Mutating a nanobody against a Bacteroidota OmpH protein

The target was an OmpH family outer membrane protein from Bacteroidota: MKPKILILISMFFMTAVSVQAQSKIGYINSLELLSYMPDIRRADSTLKLMADEMQKQYGFYVQEYQTKLDDYNTNVPTWSPEKKEATETDLLSMQERIANYEQSSQQKIEKKKQELYDPLVTRANEAIQAVGKEQNLICVIDASTGALIYAGEEMVNILPLVKQKLNIPQ

The starting nanobody, numbered sequentially rather than by an antibody scheme, was: QVQLQESGGGLVQAGGSLRLSCAASGSIDDNTKMGWYRQAPGKQREFVAISVLKVGLYAGSVKGRFTISRDNAKNTVYLQMNSLEPEDTAVYYCNVRNFIDSYWGQGTQVTVSA

The two are predicted to dock like this:
């Protein structure tokens, strides 16, 4: 080889060695990723339908309580002590039913949230980890926590790669 | 996402009154439950009052002394506390919720001296 060509090849090899020097840090907004996943809208719709039905029943209980309370407030001065006490007992029972219904409904919603979202969070986390390994990253920081105040040019936003891994259109 | 800001706590002598306020960010409707809970040192947080569908619901220990009200235009719930007793001493927390989501304030201290 001519001496000038050998020097260029030698400089090219030295430059290539320099380029291999560093692994990078990745970041992703995990809440944004979840919002792109196809099953998230179905999960949200399922929970909304459940909550709407629960609100209807809750509203019936609250309306029954209010009606009885209005009757009590209007008419109690004319009642016997026995009717007053029975009505007060009924009002306490109706208030307890309202509280118990809300509590049991919140537990059902929480259980359903876990059933619907936990698989999606698992898929998202697995995809994030796979991309992190494929890109030879030191770590991936979740920007949704608010801890990432600044990401410079050396930081890698992996959202596009994770969306590709999950077959989510860009 | 709802952020809550409580105010109106303080020190008052027994028999006195305080009015707590809690302003919520965002839009609040009648179906949204807005209320107050309290926690004394070393005790579990307990229900005080809730406003929903223009109805006030109260714990038995505060019924007749406390009044909850709300102003949906200001996204604010109020707790008027009258005839205060030393056992009312606690941190009072604002809560705004529906069946899916629940938000809590950071609390305001109420101290009732004998």
């Amino acid at each position: 080889m001519k001496p000038k060509i050998l020097i260029l090849i030698s400089m090219f090899f030295m430059t290539a060695v320099s380029v291999q020097a560093q692994s990078k840090i990745g970041y992703i907004n995990s809440l944004e990723l979840l919002s792109y996943m196809p099953d998230i809208r179905r999960a949200d719709s399922t929970l909304k339908l459940m909550a709407d039905e629960m609100q209807k029943q809750y509203g019936f209980y609250v309306q029954e309580y209010q009606t009885k309370l209005d009757d009590y407030n209007t008419n109690v001065p004319t009642w016997s002590p026995e009717k007053k006490e029975a009505t007060e007992t009924d009002l306490l029972s109706m208030q307890e039913r309202i509280a118990n219904y809300e509590q049991s409904s919140q537990q059902k919603i929480e259980k359903k949230k876990q059933e619907l979202y936990d698989p999606l969070v698992t898929r998202a986390n697995e995809a994030i980890q796979a991309v992190g390994k494929e890109q030879n990253l030191i770590c991936v920081i979740d920007a949704s926590t608010g801890a990432l105040i600044y990401a410079g040019e050396e930081m890698v936003n992996i959202l596009p790669l994770v969306k590709q891994k999950l077959n989510i259109p860009q | 996402q709802v952020q809550l800001q409580e105010s109106g706590g303080g020190l008052v002598q027994a028999g006195g009154s305080l009015r707590l306020s809690c302003a919520a960010s965002g839009s609040i409707d009648d179906n949204t439950k807005m209320g107050w809970y309290r926690q004394a040192p070393g005790k579990q947080r307990e229900f005080v009052a809730i406003s929903v569908l223009k109805v006030g619901l109260y714990a038995g220990s505060v019924k007749g002394r406390f009044t909850i009200s709300r102003d949906n235009a200001k996204n604010t719930v109020y707790l008027q506390m009258n005839s205060l007793e030393p056992e009312d001493t606690a941190v009072y927390y604002c809560n705004v919720r529906n069946f899916i989501d629940s938000y809590w304030g950071q609390g305001t201290q109420v101290t009732v001296s004998a």

All structures and outcomes here were computed, and none was measured.

Trial 1 made F99L+D101W in the binder's CDR3 loop. F99 had packed against target M54, Q55, Y58, E102 and S105, while D101 grazed target K113. The pair was predicted to weaken binding greatly, and no reliable pose emerged. Leucine may have covered less surface than the ring, or tryptophan may have been too bulky.

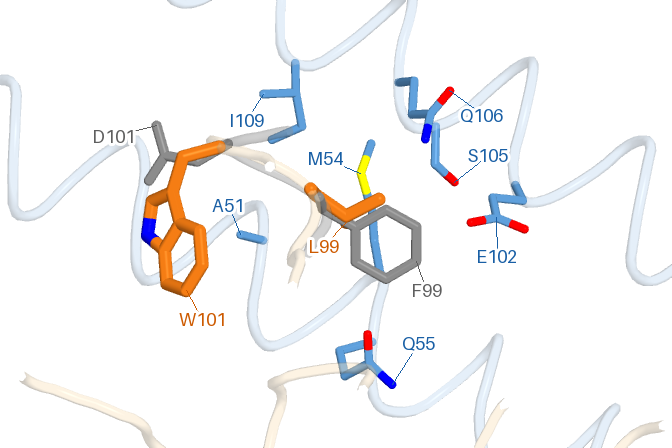
F99L+D101W near target M54, Q55 and E102, with old side chains gray, new ones orange and target residues blue. Here and below, any dashes link polar atoms that lie close in one sampled model; the description keeps to bonds found in a majority of the models.

Trial 2 made V55T+L57R in CDR2. Binder V55 had rested on target V62, Y65 and Q66, and binder L57 on target Y65 and Q95. This variant was expected to be a much weaker binder and could not be placed with confidence. A hydroxyl and a charge probably suited this partly nonpolar patch poorly.

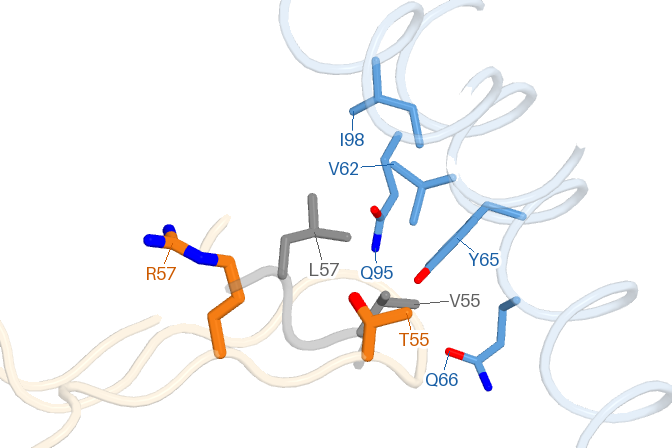
V55T+L57R near target V62, Y65 and Q95.

Trial 3 made L53M+Y58W+I100F. Binder L53 had touched target V62, and the backbone of binder Y58 had hydrogen-bonded to target Q95. Binder I100 had packed on target L47 and A51, its backbone bonding to target K113. The combination was computed to be very unfavorable, leaving the pose uncertain. The larger rings may have crowded the interface.

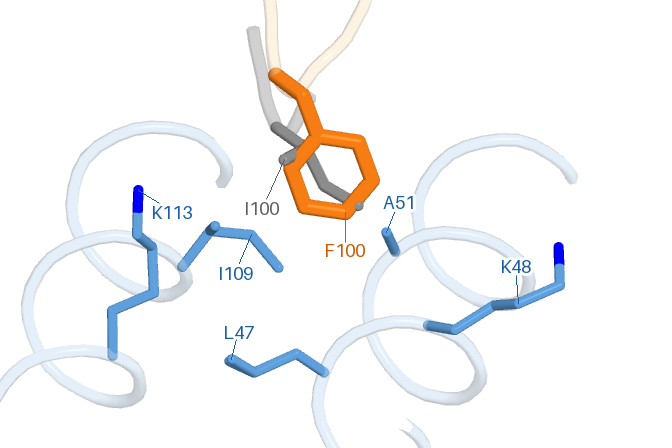
I100F near target L47, A51 and K113.

Trial 4 made L57F+N98T+F99R. Binder L57 and F99 had the packing roles already described, and N98 brushed target Q106. Binding was predicted to weaken sharply, with no dependable pose. Putting a charge where F99 had met target M54 and Y58 was one plausible cause.

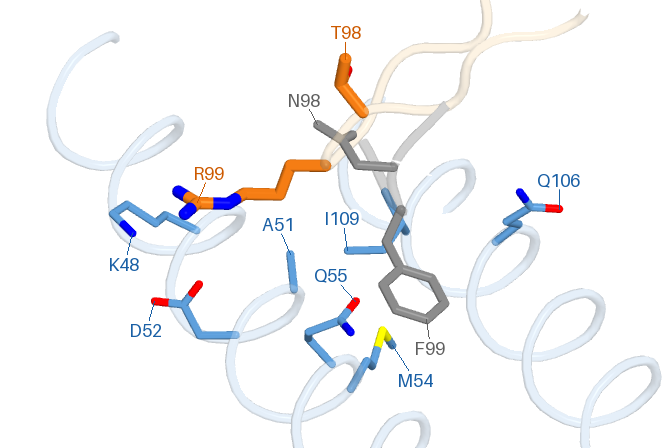
N98T+F99R overlaid on the earlier pose, near target M54, Q55 and Q106.

Trial 5 made K33T+R97W. Binder K33, in CDR1, had lain against target Y58 and E102, and binder R97 had formed a salt bridge with that glutamate. The pair was predicted to strengthen binding greatly and gave the best design so far. T33 kept the tyrosine contact and hydrogen-bonded to target E102, while W97 packed on target E102, S105 and Q106. Binder F47 and I50 reached target A99 and binder N95 bonded to target Q106, although F99 left target E102 and S105. A broad ring and a short polar neighbor apparently fitted this helix better than long, flexible cations.

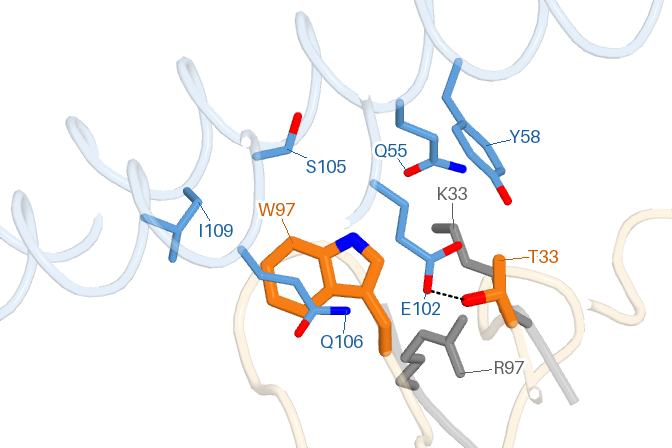
K33T+R97W near target Y58, E102, S105 and Q106.

Trial 6 made I50L+G56A+L57Q. Binder I50 had packed on target A99, G56 had skimmed target Y65 and Q95, and L57 had covered those residues and target I98. The result was computed to be strongly unfavorable, and its pose was unresolved. Glutamine may have been too polar beside target I98.

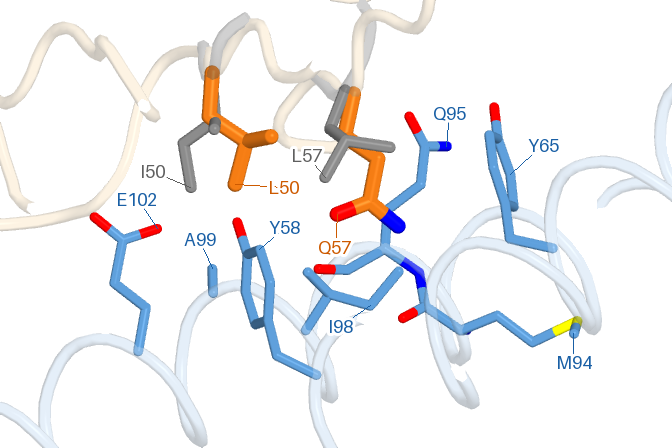
I50L+L57Q overlaid on the earlier pose, near target Y65, I98 and A99.

Trial 7 made L53T+K54G+L57V. Binder L53 had packed on target V62, K54 had no lasting contact, and L57 lay on target Y65, Q95 and I98. This variant was expected to be a stronger binder and became the best design so far. V57 kept the leucine's partners, T53 only grazed target V62, G54 stayed clear, and binder I50 gained target E102. Smaller residues may have let the loop settle, though the contacts explained little.

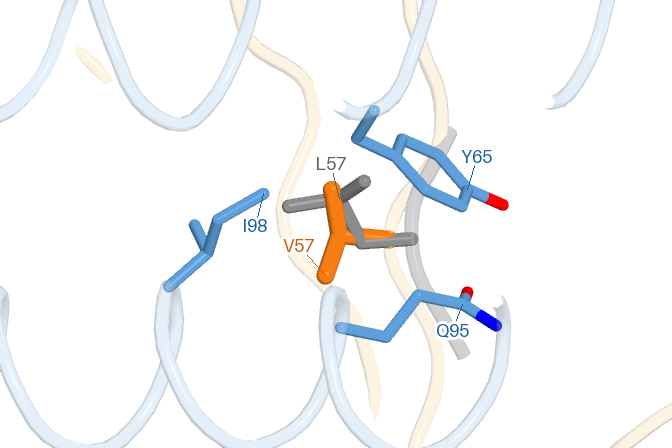
L57V near target Y65, Q95 and I98.

Trial 8 made I50L+T53V+D101S. Binder I50 had packed on target A99 and E102, T53 had grazed target V62, and D101 by now formed a salt bridge with target K113. The set was predicted to weaken binding. L50 lost target A99, V53 brushed target V62 and Q66, and S101 scarcely reached the lysine. Binder Y37 also lost a hydrogen bond to target E102. Any of these losses could have mattered.

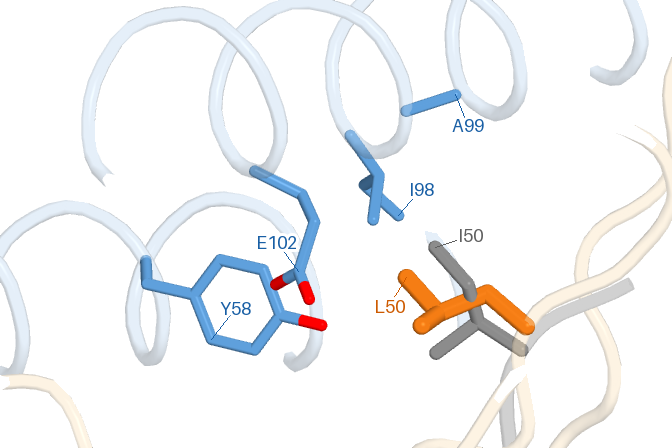
I50L near target A99 and E102.

Trial 9 made Y58F+N95T+F99D. Binder Y58 had bonded through its backbone to target Q95, binder N95 had bonded to target Q106, and F99 had packed on target M54, Q55 and Y58. A far weaker binder was expected, and no trustworthy pose was found. Aspartate, small and charged, was probably a poor substitute for the ring.

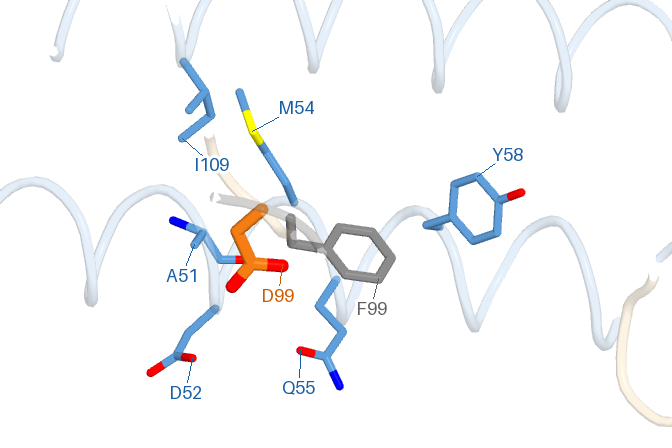
F99D overlaid on the earlier pose, near target M54, Q55 and Y58.

Trial 10 made N31Y+I50Y+W97H. Binder N31 had hydrogen-bonded to target Q55, I50 had touched target A99 and E102, and W97 had spanned target E102, S105 and Q106. These mutations were computed to be highly unfavorable, with no convincing pose. The tyrosines may have needed too much room, and histidine offered less surface than tryptophan.

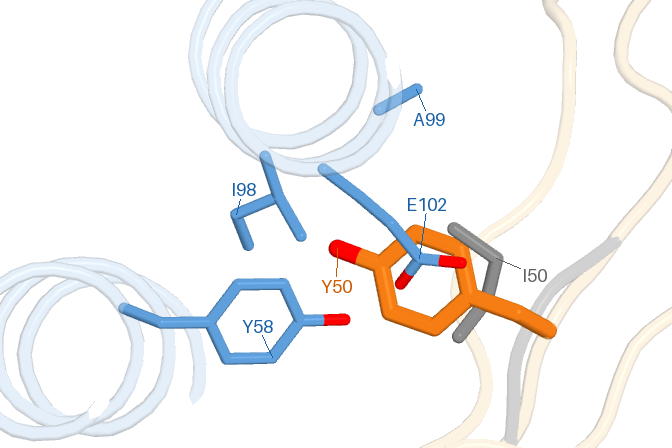
I50Y overlaid on the earlier pose, near target A99 and E102.

Trial 11 made N31D+F99Q+I100V. Binder N31 had bonded to target Q55, F99 had covered target M54, Q55 and Y58, and I100 had packed on target A51 and bonded to target K113. Binding was predicted to weaken greatly. D31 only brushed target Q55, Q99 packed on that residue alone, and V100 grazed target A51, I109 and K113. Binder T33 also left target Y58. Thinner packing and lost hydrogen bonds likely shared the blame.

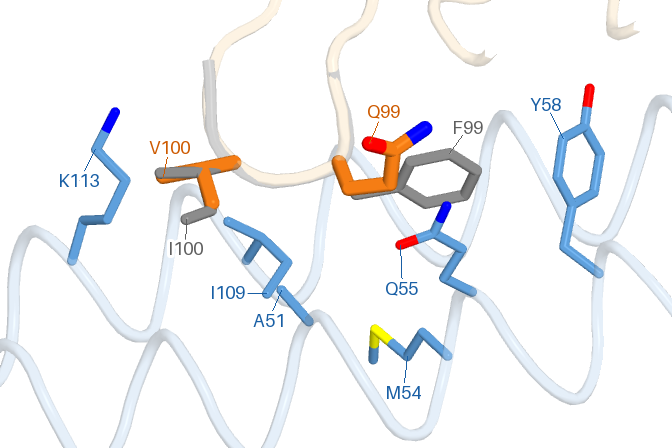
F99Q+I100V near target A51, M54, Q55 and Y58.

Trial 12 made T33W+W97Q+I100Y. Binder T33 had engaged target Y58 and E102, W97 had covered target E102, S105 and Q106, and I100 had met target A51 and K113. The variant was expected to be a much weaker binder and had no credible placement. Rings at 33 and 100 evidently could not make up for the one removed at 97, and may have added crowding.

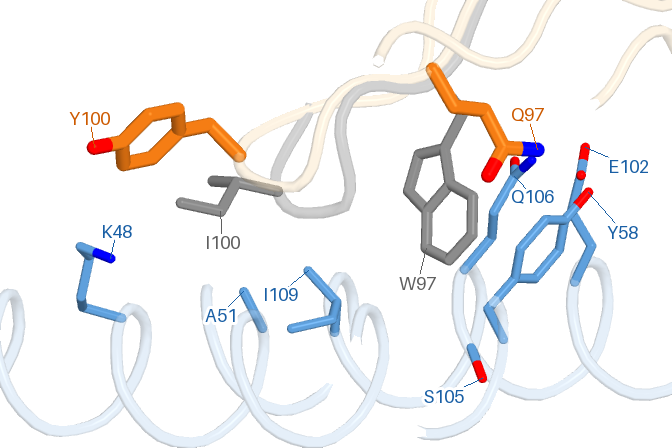
W97Q+I100Y overlaid on the earlier pose, near target A51, E102 and Q106.

Trial 13 made N31L+S102G. Binder N31 had hydrogen-bonded to target Q55, and binder S102 to target Q106. The pair was computed to be unfavorable. L31 merely grazed its partner and G102 made no steady contact. Binder W97 gained target S105 and I109, and F99 regained target S105, but this seemingly did not repay the lost bonds.

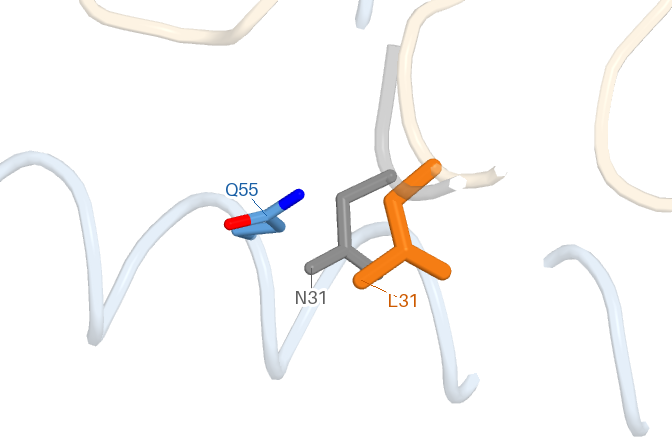
N31L near target Q55.

Trial 14 made I50T+G56Q+I100L. Binder I50 had packed on target A99 and E102, G56 had skimmed target Y65 and Q95, and I100 had met target A51 and K113. The set was predicted to strengthen binding and gave the best design so far. T50 both packed on and hydrogen-bonded to target E102, while Q56 remained peripheral. L100 reached target L47 as well as A51 and kept the backbone bond to target K113. The backbone of binder R45 also bonded to target Q103. A hydroxyl for the glutamate and fuller nonpolar packing could both have helped.

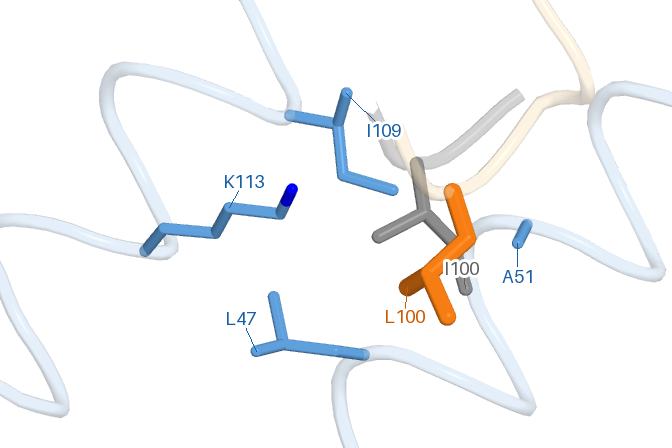
I100L near target L47, A51 and K113.

Trial 15 made Y58Q+W97H+S102L. Binder Y58 had bonded to target Q95, W97 had packed on target Y58, E102, S105 and Q106, and S102 had bonded to target Q106. The outcome was computed to be very unfavorable, without a reliable pose. Shrinking the central ring while removing the serine hydroxyl probably loosened the hold around target Q106.

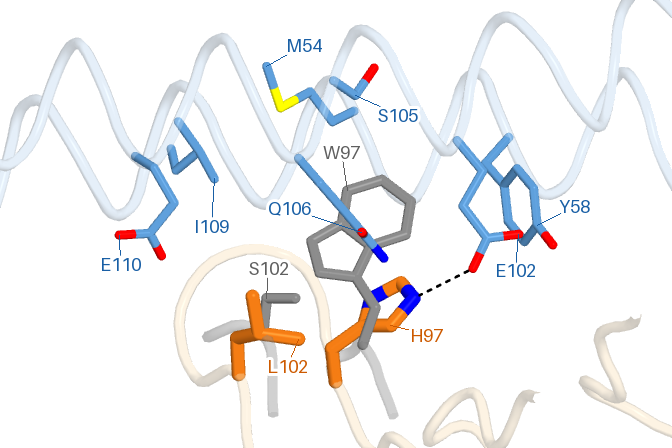
W97H+S102L near target Y58, E102 and Q106.

Trial 16 made Q56L+Y58L+W97T. Binder Q56 had lightly touched target Y65 and Q95, while binder Y58 and W97 had the contacts just described. A far weaker binder was expected, and the pose was again uncertain. Threonine likely left much of the tryptophan's space empty.

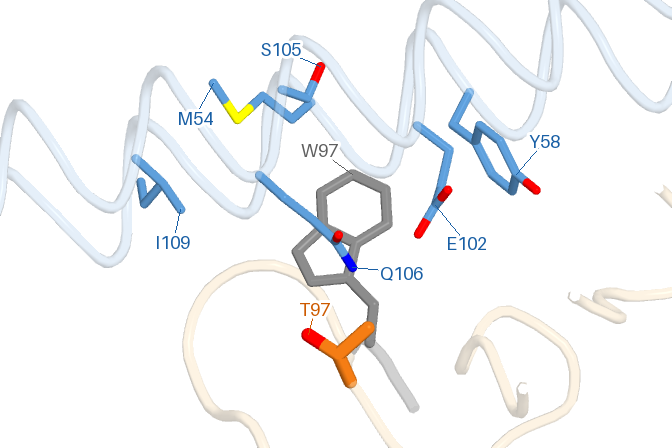
W97T near target Y58, E102, S105 and Q106.

Trial 17 made V57T+L100H. Binder V57 had packed on target Q95 and I98, and L100 had covered target L47 and A51 and bonded to target K113. The pair was predicted to weaken binding greatly. The pose shifted, leaving T57 just brushing target A99. H100 kept target A51 and bonded to target D52 but lost target L47 and K113. Binder T33, F47 and F99 gained contacts, while T33 lost target Y58 and Y37 lost target E102 and Q103. Polar groups at these nonpolar sites may have displaced the binder.

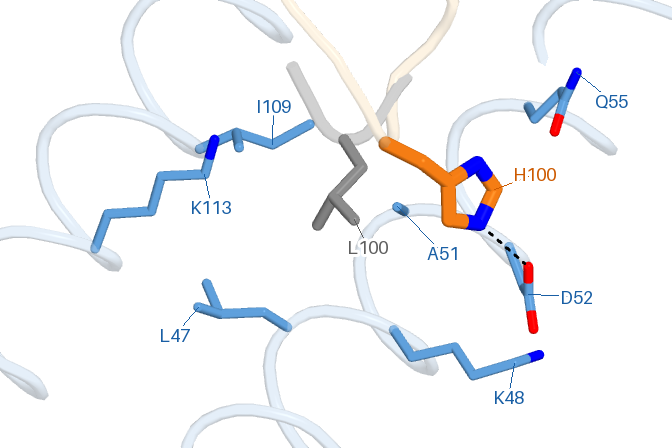
V57T's companion mutation L100H near target L47, A51, D52 and K113.

Trial 18 made V57L+W97R+L100I, restoring the starting residues at those positions. Binder V57 had packed on target Q95 and I98, W97 on target Y58, E102, S105 and Q106, and L100 on target L47 and A51. The reversion was computed to be strongly unfavorable and gave no dependable pose. Arginine probably could not replace the tryptophan's packing, though it was not tested alone.

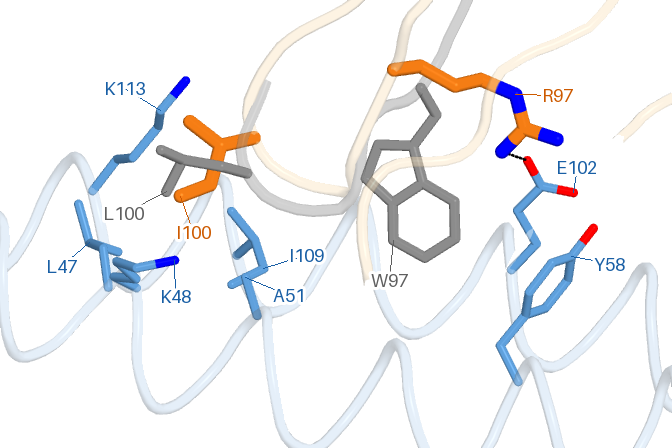
W97R+L100I near target L47, A51, Y58 and E102.

The best design overall came from trial 14 and carried K33T+I50T+L53T+K54G+G56Q+L57V+R97W+I100L. It had a confidently modelled interface and was expected to be a much stronger binder than the start: QVQLQESGGGLVQAGGSLRLSCAASGSIDDNTTMGWYRQAPGKQREFVATSVTGVQVYAGSVKGRFTISRDNAKNTVYLQMNSLEPEDTAVYYCNVWNFLDSYWGQGTQVTVSA

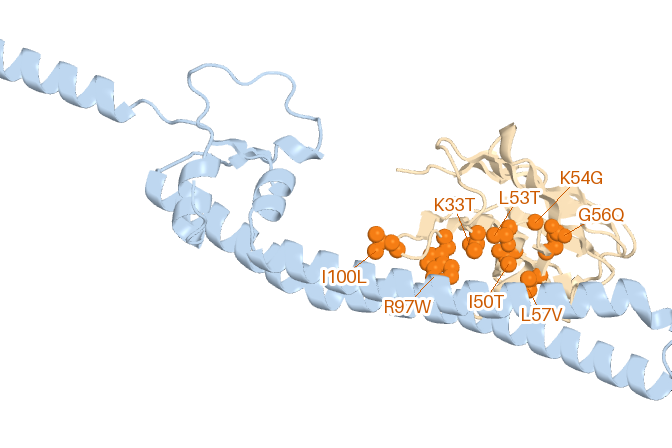
The final complex, with the target pale blue, the binder pale orange and side chains that differ from the start as orange spheres.

The predictions favored nonpolar packing along this target's helices, though mutations always came in groups, so single-position preferences remain inferences. Binder W97 covered target Y58, E102, S105 and Q106, and binder F99 covered target A51, M54, Q55 and Y58. Both sites appeared to need their aromatic rings. Aliphatic side chains suited the flanks, with binder L100 on target L47 and A51, V57 on target Q95 and I98, and V52 and V55 around target V62.

Polar groups were favored where they had partners: binder T50 and Y37 with target E102, binder Y37, N95 and S102 with target Q106, and binder D101 with target K113. Small T33 against target Y58, framework F47 against target A99 and E102, and backbone bonds from binder R45, Y58 and L100 added support.

The predictions argued against replacing binder W97 or F99, putting polar or charged side chains at binder 55 or 57, placing rings at binder 33, 50 or 100, and giving up the polar side chains at binder 31 and 102. Every variant that altered binder Y58 also fared badly, which its backbone contact did not explain.